Researcher: The target is a cofilin/tropomyosin-type actin-binding protein from a eukaryote.
Target sequence: MDIGIKVSDEVVQLWNELKIGKKYRWVIFTFSANLKEIIVEKKGEKDASYSSFLDELPPKDVRYAIYDYDFPMEDGTVRNKIVFVIWAPDVAPARRKMIITGSKVSLKNALPGVSVELQANDDADISEENMKTRCMKDVK
Starting binder, 78 residues: SEERRRRIEEERRRFEEMLERVEREYEERRRRGLVSEDEINLYELLRERFENGEFPNYAAAYEFFREFYDILMEEADR

Co-folded model of the target and the binder:
């Protein structure tokens, strides 16, 4: 179900810079004030820590993000997954949760090749432990 | 089929009744200054999308306008 908010060209550009260009660890998207577009809010460099990503998520509002997550396997190899994050804390305003829920399909269609999705409603959902677990399930 | 056409007409009537209810409450609250900027932008987004024929069916439009109505009525307790 799509509410009709458009994906800005900058979102697609930053997606390609992260996915193909390997330029960023993460990118955070939000909605323009007039609700006409999904826009880029912030980006993290390749050396950004997971805690720095968590620091940028508002505790009482919604955001989308893409996170380029590297994790080790038991055999010593390092695997990588690009994760589509939906941050919608339970305390966020209902109007904000309506908007992020209603825009997910449009945004996913603009981000081809994402294989891991993480719906996060609290700190436990967005923890690095949970991020790693979600990514490891997708490798099999 | 005739059954599918009847279902679509029922969905249209249900949607039109919801839209009338939303419009009445929204306009009343707007005149009294009781609608936030975010609510104005959200309402206009939904109206524009509907007027441009961008919802896939009346049931989808109904659900968005009903959710907006619920948000609007919760704010009325302020």
């Amino acid at each position: 179900m799509d509410i009709g908010i458009k994906v800005s060209d900058e979102v697609v550009q930053l997606w390609n810079e992260l996915k193909i260009g390997k330029k960023y660890r993460w990118v955070i998207f939000t909605f323009s004030a007039n609700l006409k577009e999904i826009i880029v809010e912030k980006k993290g460099e390749k050396d950004a820590s997971y805690s720095s990503f968590l620091d940028e998520l508002p505790p009482k509002d919604v955001r989308y993000a893409i996170y380029d997550y590297d994790f080790p396997m038991e055999d010593g190899t390092v695997r990588n997954k690009i994760v589509f994050v939906i941050w919608a804390p339970d305390v966020a305003p209902a109007r904000r949760k309506m908007i992020i829920t209603g825009s997910k399909v449009s945004l996913k269609n603009a981000l081809p090749g994402v294989s891991v999705e993480l719906q996060a409603n609290d700190d436990a959902d967005i923890s690095e432990e949970n991020m790693k677990t979600r990514c490891m399930k997708d490798v099999k | 089929s005739e059954e599918r056409r009847r279902r679509i007409e029922e969905e249209r009537r249900r949607f039109e009744e919801m839209l009338e209810r939303v419009e009445r409450e929204y306009e009343e609250r707007r005149r009294r200054g009781l609608v936030s900027e975010d609510e104005i932008n959200l309402y206009e987004l939904l109206r524009e999308r509907f007027e441009n024929g961008e919802f896939p069916n009346y049931a989808a439009a109904y659900e968005f306008f009903r959710e907006f109505y619920d948000i609007l009525m919760e704010e009325a307790d302020r």
The structures and binding outcomes discussed here all come from a structure prediction model; none is a laboratory measurement. In the first round, the mutations are N41Y + F64L, on the binder's second and third helices. How does the result compare with the parent in its binding to the target?

Modeller: It is predicted to bind worse, so the starting design remains the parent. There, the binder's Asn41 hydrogen-bonds to the backbone of the target's Ala33 and touches Asn34 and Leu35, while Phe64 covers Met1, Asp2, Ile3 and Met98. With both changed, the model finds no clear placement for either new side chain. Tyrosine is bulkier than asparagine and may not fit that polar spot, but the pair can't be separated.

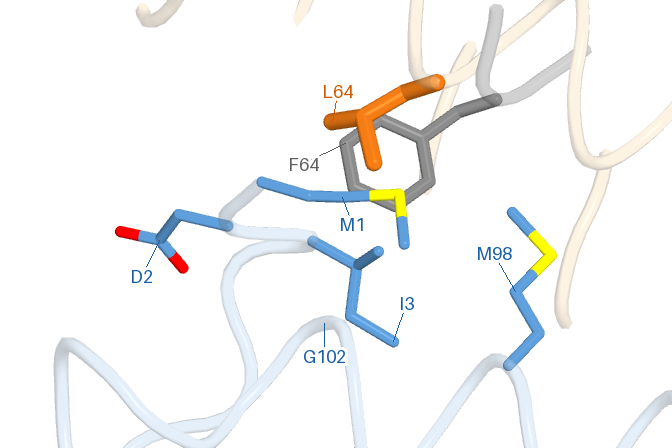
Close-up of F64L, with the old side chain gray, the new one orange and the target's Met1, Asp2, Ile3, Met98 and Gly102 blue. Dashes in these pictures mark polar contacts in a single prediction; the text counts only contacts that most of the models share.

Researcher: Next comes L46V + E48N, both on helix 2. Any binding benefit from it?

Modeller: None; it's a predicted liability, and the parent stands. In the parent, Leu46 rests against the target's Ile3, and Glu48 forms a salt bridge with the target's Lys36. The variant's side chains have no dependable position. Asparagine carries no charge to pair with Lys36, which is a likely part of the loss, though valine's smaller size may matter too.

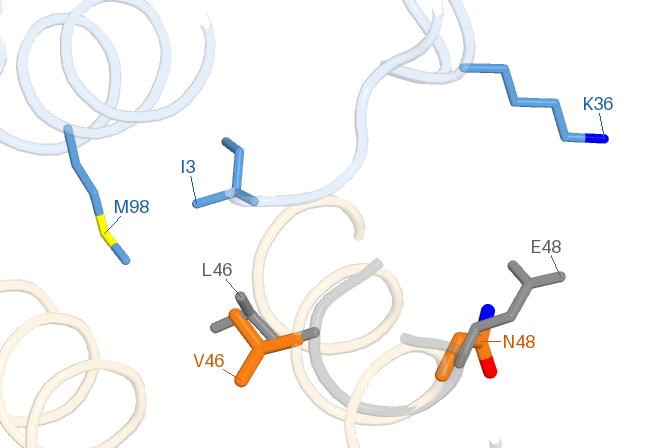
Close-up of L46V + E48N, with the target's Ile3, Lys36 and Met98.

Researcher: After D38E + L45A, is the binding to the target going down?

Modeller: Yes, the prediction goes down, and the parent is kept. Asp38 pairs with the target's Arg95, and Leu45 sits on Ile3 and Ile5. Glutamate keeps the negative charge, so the likelier weak point is alanine, which offers those two isoleucines much less greasy surface. That is an inference, since neither residue is confidently placed afterwards.

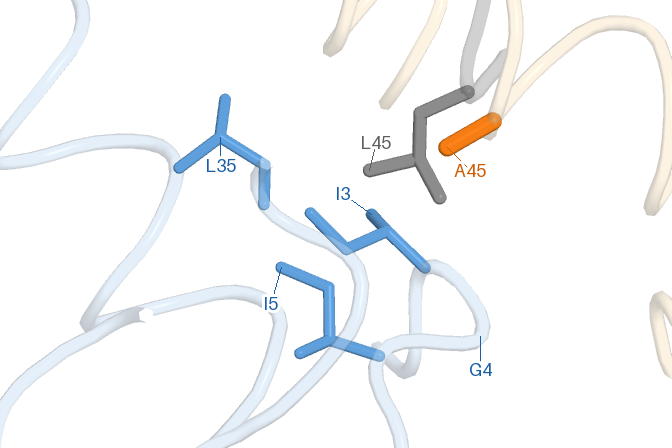
Close-up of L45A, with the target's Ile3, Gly4, Ile5 and Leu35.

Researcher: Can you tell me whether E48N + F68N improves or worsens binding to the target?

Modeller: It worsens it, by the model's estimate, so nothing carries forward. Glu48 again gives up its charge opposite the target's Lys36. Phe68, on helix 3, has only a marginal contact with the target's Met98, so the interface contacts say little about what it contributes. The model can't settle where either asparagine goes.

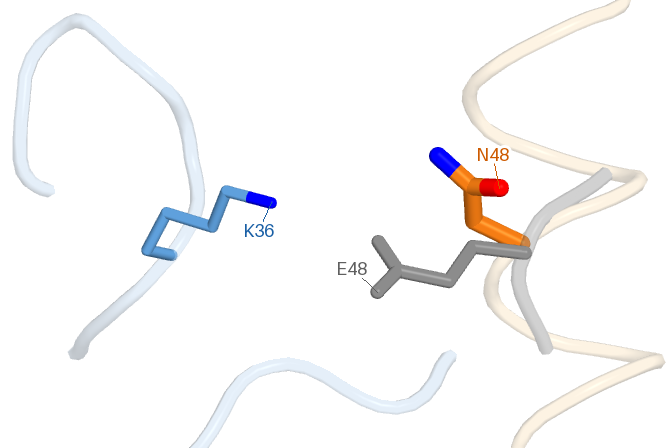
Close-up of E48N, laid onto the earlier design's pose, with the target's Lys36.

Researcher: Would L42W + F64Y likely compromise the hold of the binder on the target?

Modeller: Yes, it likely compromises it, according to the prediction, and the parent is unchanged. Leu42 lies at the edge of contact with the target's Ile3, Leu35, Arg95, Met98 and Ile99; Phe64 covers Met1, Asp2, Ile3 and Met98. Neither replacement gets a reliable position. Tryptophan may simply be too large for the space at 42, but this round doesn't test tyrosine at 64 by itself.

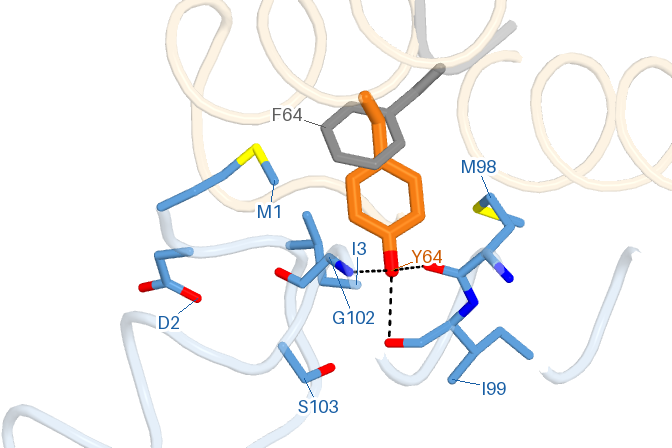
Close-up of F64Y, with the target's Met1, Asp2, Ile3, Met98, Ile99, Gly102 and Ser103.

Researcher: With L42D + E48L, how does the binder compare with the parent?

Modeller: It is expected to bind worse, and the parent holds its place. Aspartate puts a charge where Leu42 faces mostly greasy target residues, and leucine at 48 can't form the salt bridge with the target's Lys36. Either mismatch could contribute, and the model commits to no position for the two side chains.

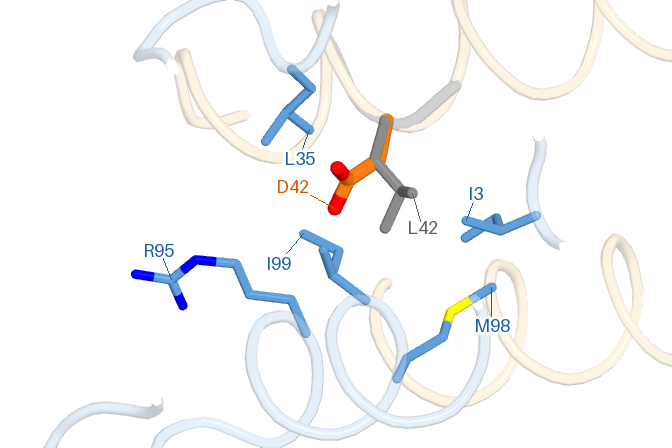
Close-up of L42D, laid onto the earlier design's pose, with the target's Ile3, Leu35, Arg95, Met98 and Ile99.

Researcher: Any binding benefit from E67M + I71V, both on helix 3?

Modeller: No predicted benefit, and no harm; the parent stays. Met67 still touches the target's Met98, as Glu67 does, and Val71 still covers Ala94, Arg95 and Met98, as Ile71 does. Phe64 loses its contact with Met98. Valine is greasy like isoleucine, which may be why the contacts at 71 survive.

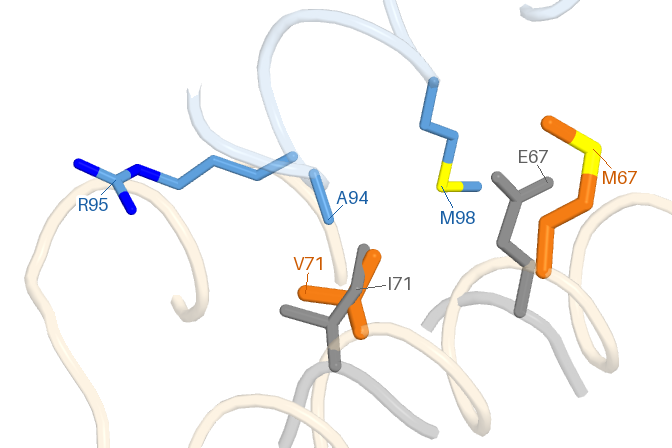
Close-up of E67M + I71V, with the target's Ala94, Arg95 and Met98.

Researcher: Does the binding go down after R49N + I71K?

Modeller: Yes, it goes down in the prediction, and the mutations are dropped. Arg49 forms a salt bridge with the target's Asp2, hydrogen-bonds to that residue's backbone, and lies along Ile3 and Gly4. Asparagine is shorter and uncharged. Lysine, meanwhile, brings a charge to the spot where Ile71 meets Ala94, Arg95 and Met98. Both are plausible faults, and neither new side chain is placed with confidence.

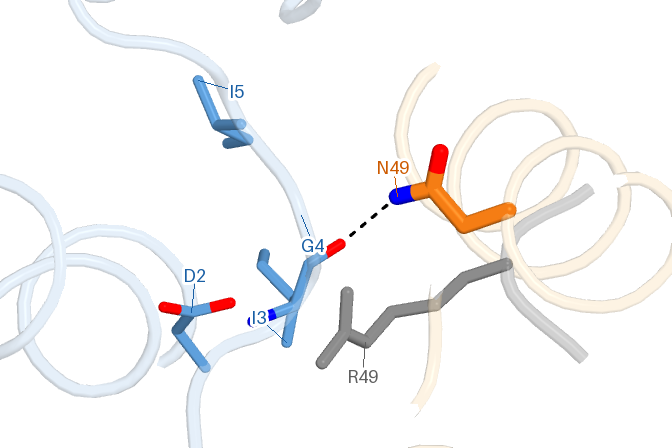
Close-up of R49N, with the target's Asp2, Ile3, Gly4 and Ile5.

Researcher: Does L45E + L46F improve or worsen binding to the target?

Modeller: It worsens it, as modelled, so the parent keeps both leucines. Leu45 sits against the target's Ile3 and Ile5, and Leu46 against Ile3. A charged glutamate is a poor match for isoleucines, while phenylalanine is greasy but larger. The positions of both become uncertain, and their effects can't be told apart.

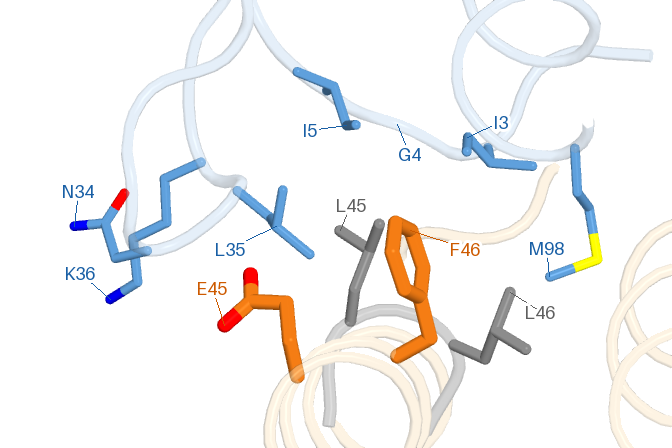
Close-up of L45E + L46F, with the target's Ile3, Gly4, Ile5, Asn34, Leu35, Lys36 and Met98.

Researcher: Would L42M + E67D likely compromise the binder's hold?

Modeller: Yes, a weaker hold is predicted, and the parent remains. Methionine is still greasy at 42, and aspartate keeps the charge at 67 but is shorter, so it may reach the target's Met98 less well. The model gives no firm position for either, leaving the cause open.

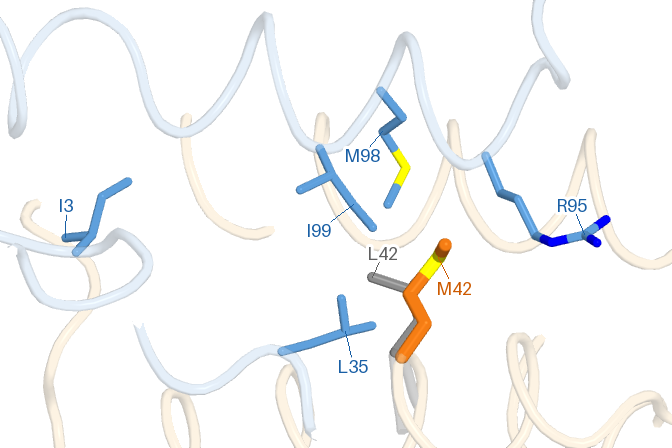
Close-up of L42M, with the target's Ile3, Leu35, Arg95, Met98 and Ile99.

Researcher: How does E23R + E67Q compare with the parent?

Modeller: It is predicted to bind better, so both mutations carry forward into a new parent. Residue 23, on helix 1, has no steady contact with the target before or after. Gln67 keeps Glu67's contact with the target's Met98. Losing a charge beside methionine may help, but the contacts barely change and don't show which mutation matters.

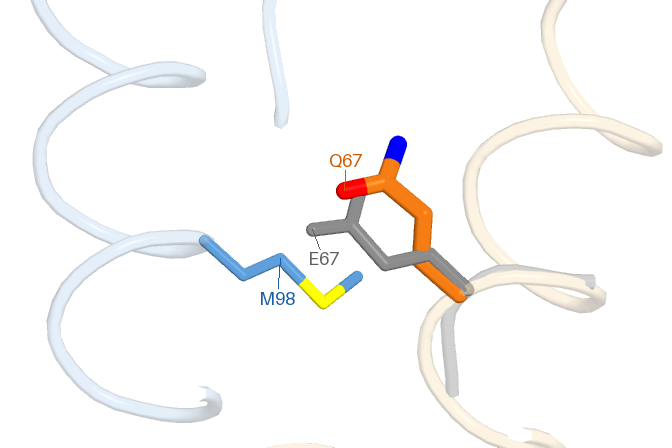
Close-up of E67Q, with the target's Met98.

Researcher: On that new parent, any binding benefit from L42F + E75F?

Modeller: None; it's a large predicted liability, far worse than the parent, which stays. Leu42 has its slight contacts with the greasy patch around the target's Ile99, and Glu75, in a loop, forms a salt bridge with the target's Arg95. Phenylalanine at 75 can't replace that charge pairing, and at 42 it adds bulk. The model is unsure of both placements.

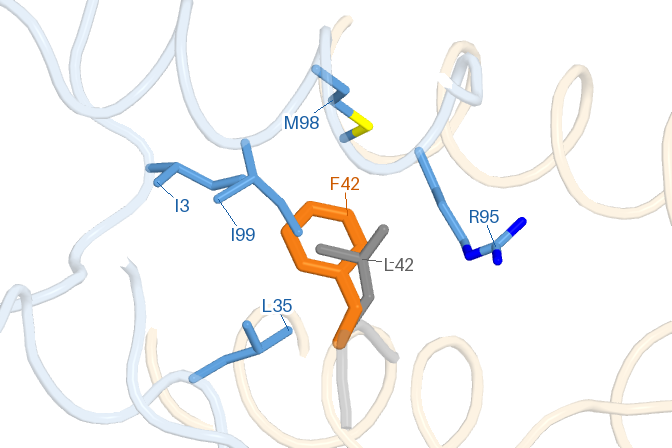
Close-up of L42F, laid onto the earlier design's pose, with the target's Ile3, Leu35, Arg95, Met98 and Ile99.

Researcher: D38E and F64Y have each appeared before, with other partners. After D38E + F64Y together, does the binding go down?

Modeller: No, it goes up instead, with a large predicted gain, and both become part of the parent. Glu38 keeps the salt bridge with the target's Arg95 and adds one with Arg96. Tyr64 hydrogen-bonds to the backbone of the target's Met1 and still covers Asp2, Ile3 and Met98. The added polar contacts may explain the gain, but the pair shares the credit.

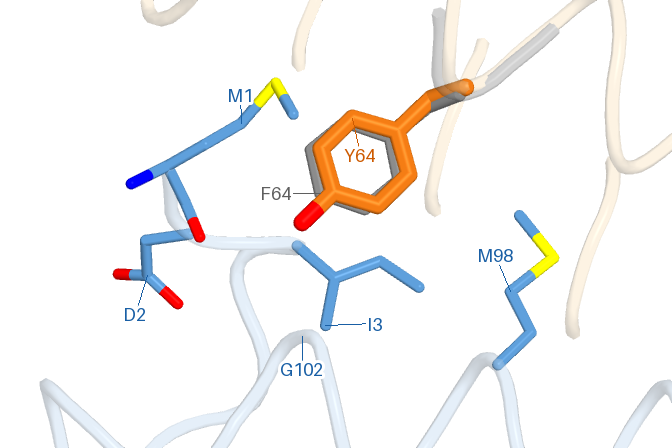
Close-up of F64Y, with the target's Met1, Asp2, Ile3, Met98 and Gly102.

Researcher: Does L45Y + Q67N improve or worsen binding?

Modeller: It worsens it, and by a wide margin in the prediction; the parent is kept. In this parent, Leu45 sits on the target's Ile5 and Gln67 on Met98. Tyrosine is bulkier and more polar than leucine, and asparagine is shorter than glutamine, so either could lose its fit. Neither has a trustworthy position in the model.

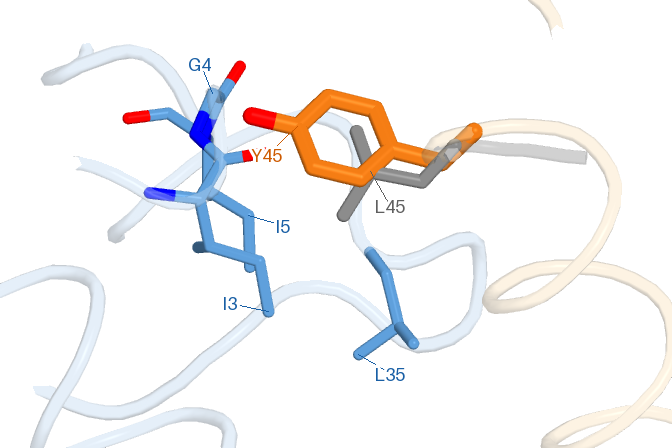
Close-up of L45Y, laid onto the earlier design's pose, with the target's Ile3, Gly4, Ile5 and Leu35.

Researcher: Would Y64A + E75L likely compromise the hold? It removes the new tyrosine and an acidic residue.

Modeller: Unlikely; the hold is predicted to tighten, and both mutations join the parent. That is surprising from the contacts lost: Ala64 touches only the target's Met1, and Leu75 has no steady contact in place of the salt bridge with Arg95. In exchange, Glu38 and Leu42 now reach the target's Ile99. The smaller side chain at 64 may allow this, but the contacts don't fully account for the gain.

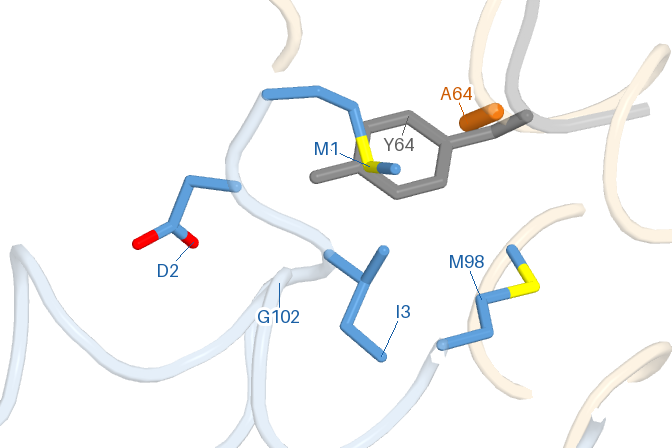
Close-up of Y64A, with the target's Met1, Asp2, Ile3, Met98 and Gly102.

Researcher: How does E28R + A64Y, which restores the tyrosine, compare with the parent?

Modeller: It is predicted to bind worse, so the parent stays. Tyr64 gains plenty: contacts with the target's Met1, Asp2, Ile3, Met98 and Gly102, plus a hydrogen bond to the backbone of Ile3. Ala60 also touches Met1. Yet Glu38 and Leu42 lose Ile99, which may outweigh those gains. Residue 28, on helix 1, has no steady target contact either way, so its share is unknown.

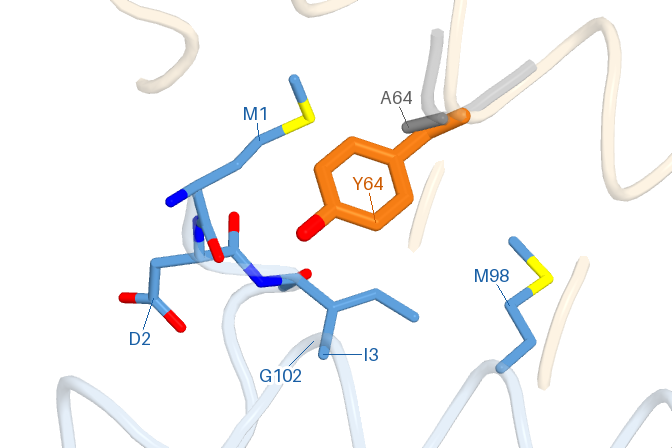
Close-up of A64Y, with the target's Met1, Asp2, Ile3, Met98 and Gly102.

Researcher: Which design is the best overall?

Modeller: The one carrying E23R, D38E, F64A, E67Q and E75L, predicted to bind far better than the start.
Final binder: SEERRRRIEEERRRFEEMLERVRREYEERRRRGLVSEEEINLYELLRERFENGEFPNYAAAYEAFRQFYDILMELADR

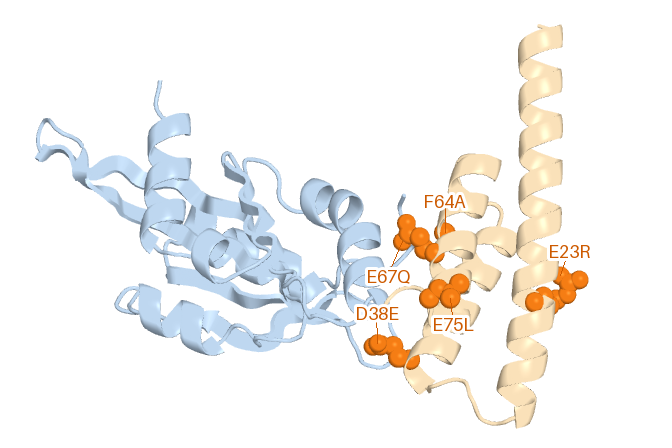
The whole final complex, target pale blue and binder pale orange, with the side chains that differ from the start as orange spheres.

Researcher: So what does this target want from a binder?

Modeller: The predictions favor a greasy strip on helix 2, with leucine at 42, 45 and 46 facing the target's Ile3, Ile5, Leu35 and Ile99. Every replacement tried there, whether smaller, larger or charged, belongs to a losing pair. Around the strip, they favor matched charges: glutamate at 38 for Arg95 and Arg96, glutamate at 48 for Lys36, and arginine at 49 for Asp2. Asn41 suits the backbone of Ala33.

On helix 3, position 71 calls for a greasy, branched side chain: isoleucine is kept, valine appears in a neutral pair, and lysine in a losing one. At 67, glutamine is favored against Met98, while the shorter aspartate and asparagine both appear in losing pairs. At 64, alanine does best despite touching less, so a longer contact list is no guarantee of a better prediction. At 75, leucine is in the best design and phenylalanine in a far worse pair.

What to avoid, then, is charge against the greasy strip, loss of the charge partners at 48 and 49, and extra bulk at 42 or 45. Because the mutations come in pairs, these are leanings for single positions, not isolated effects.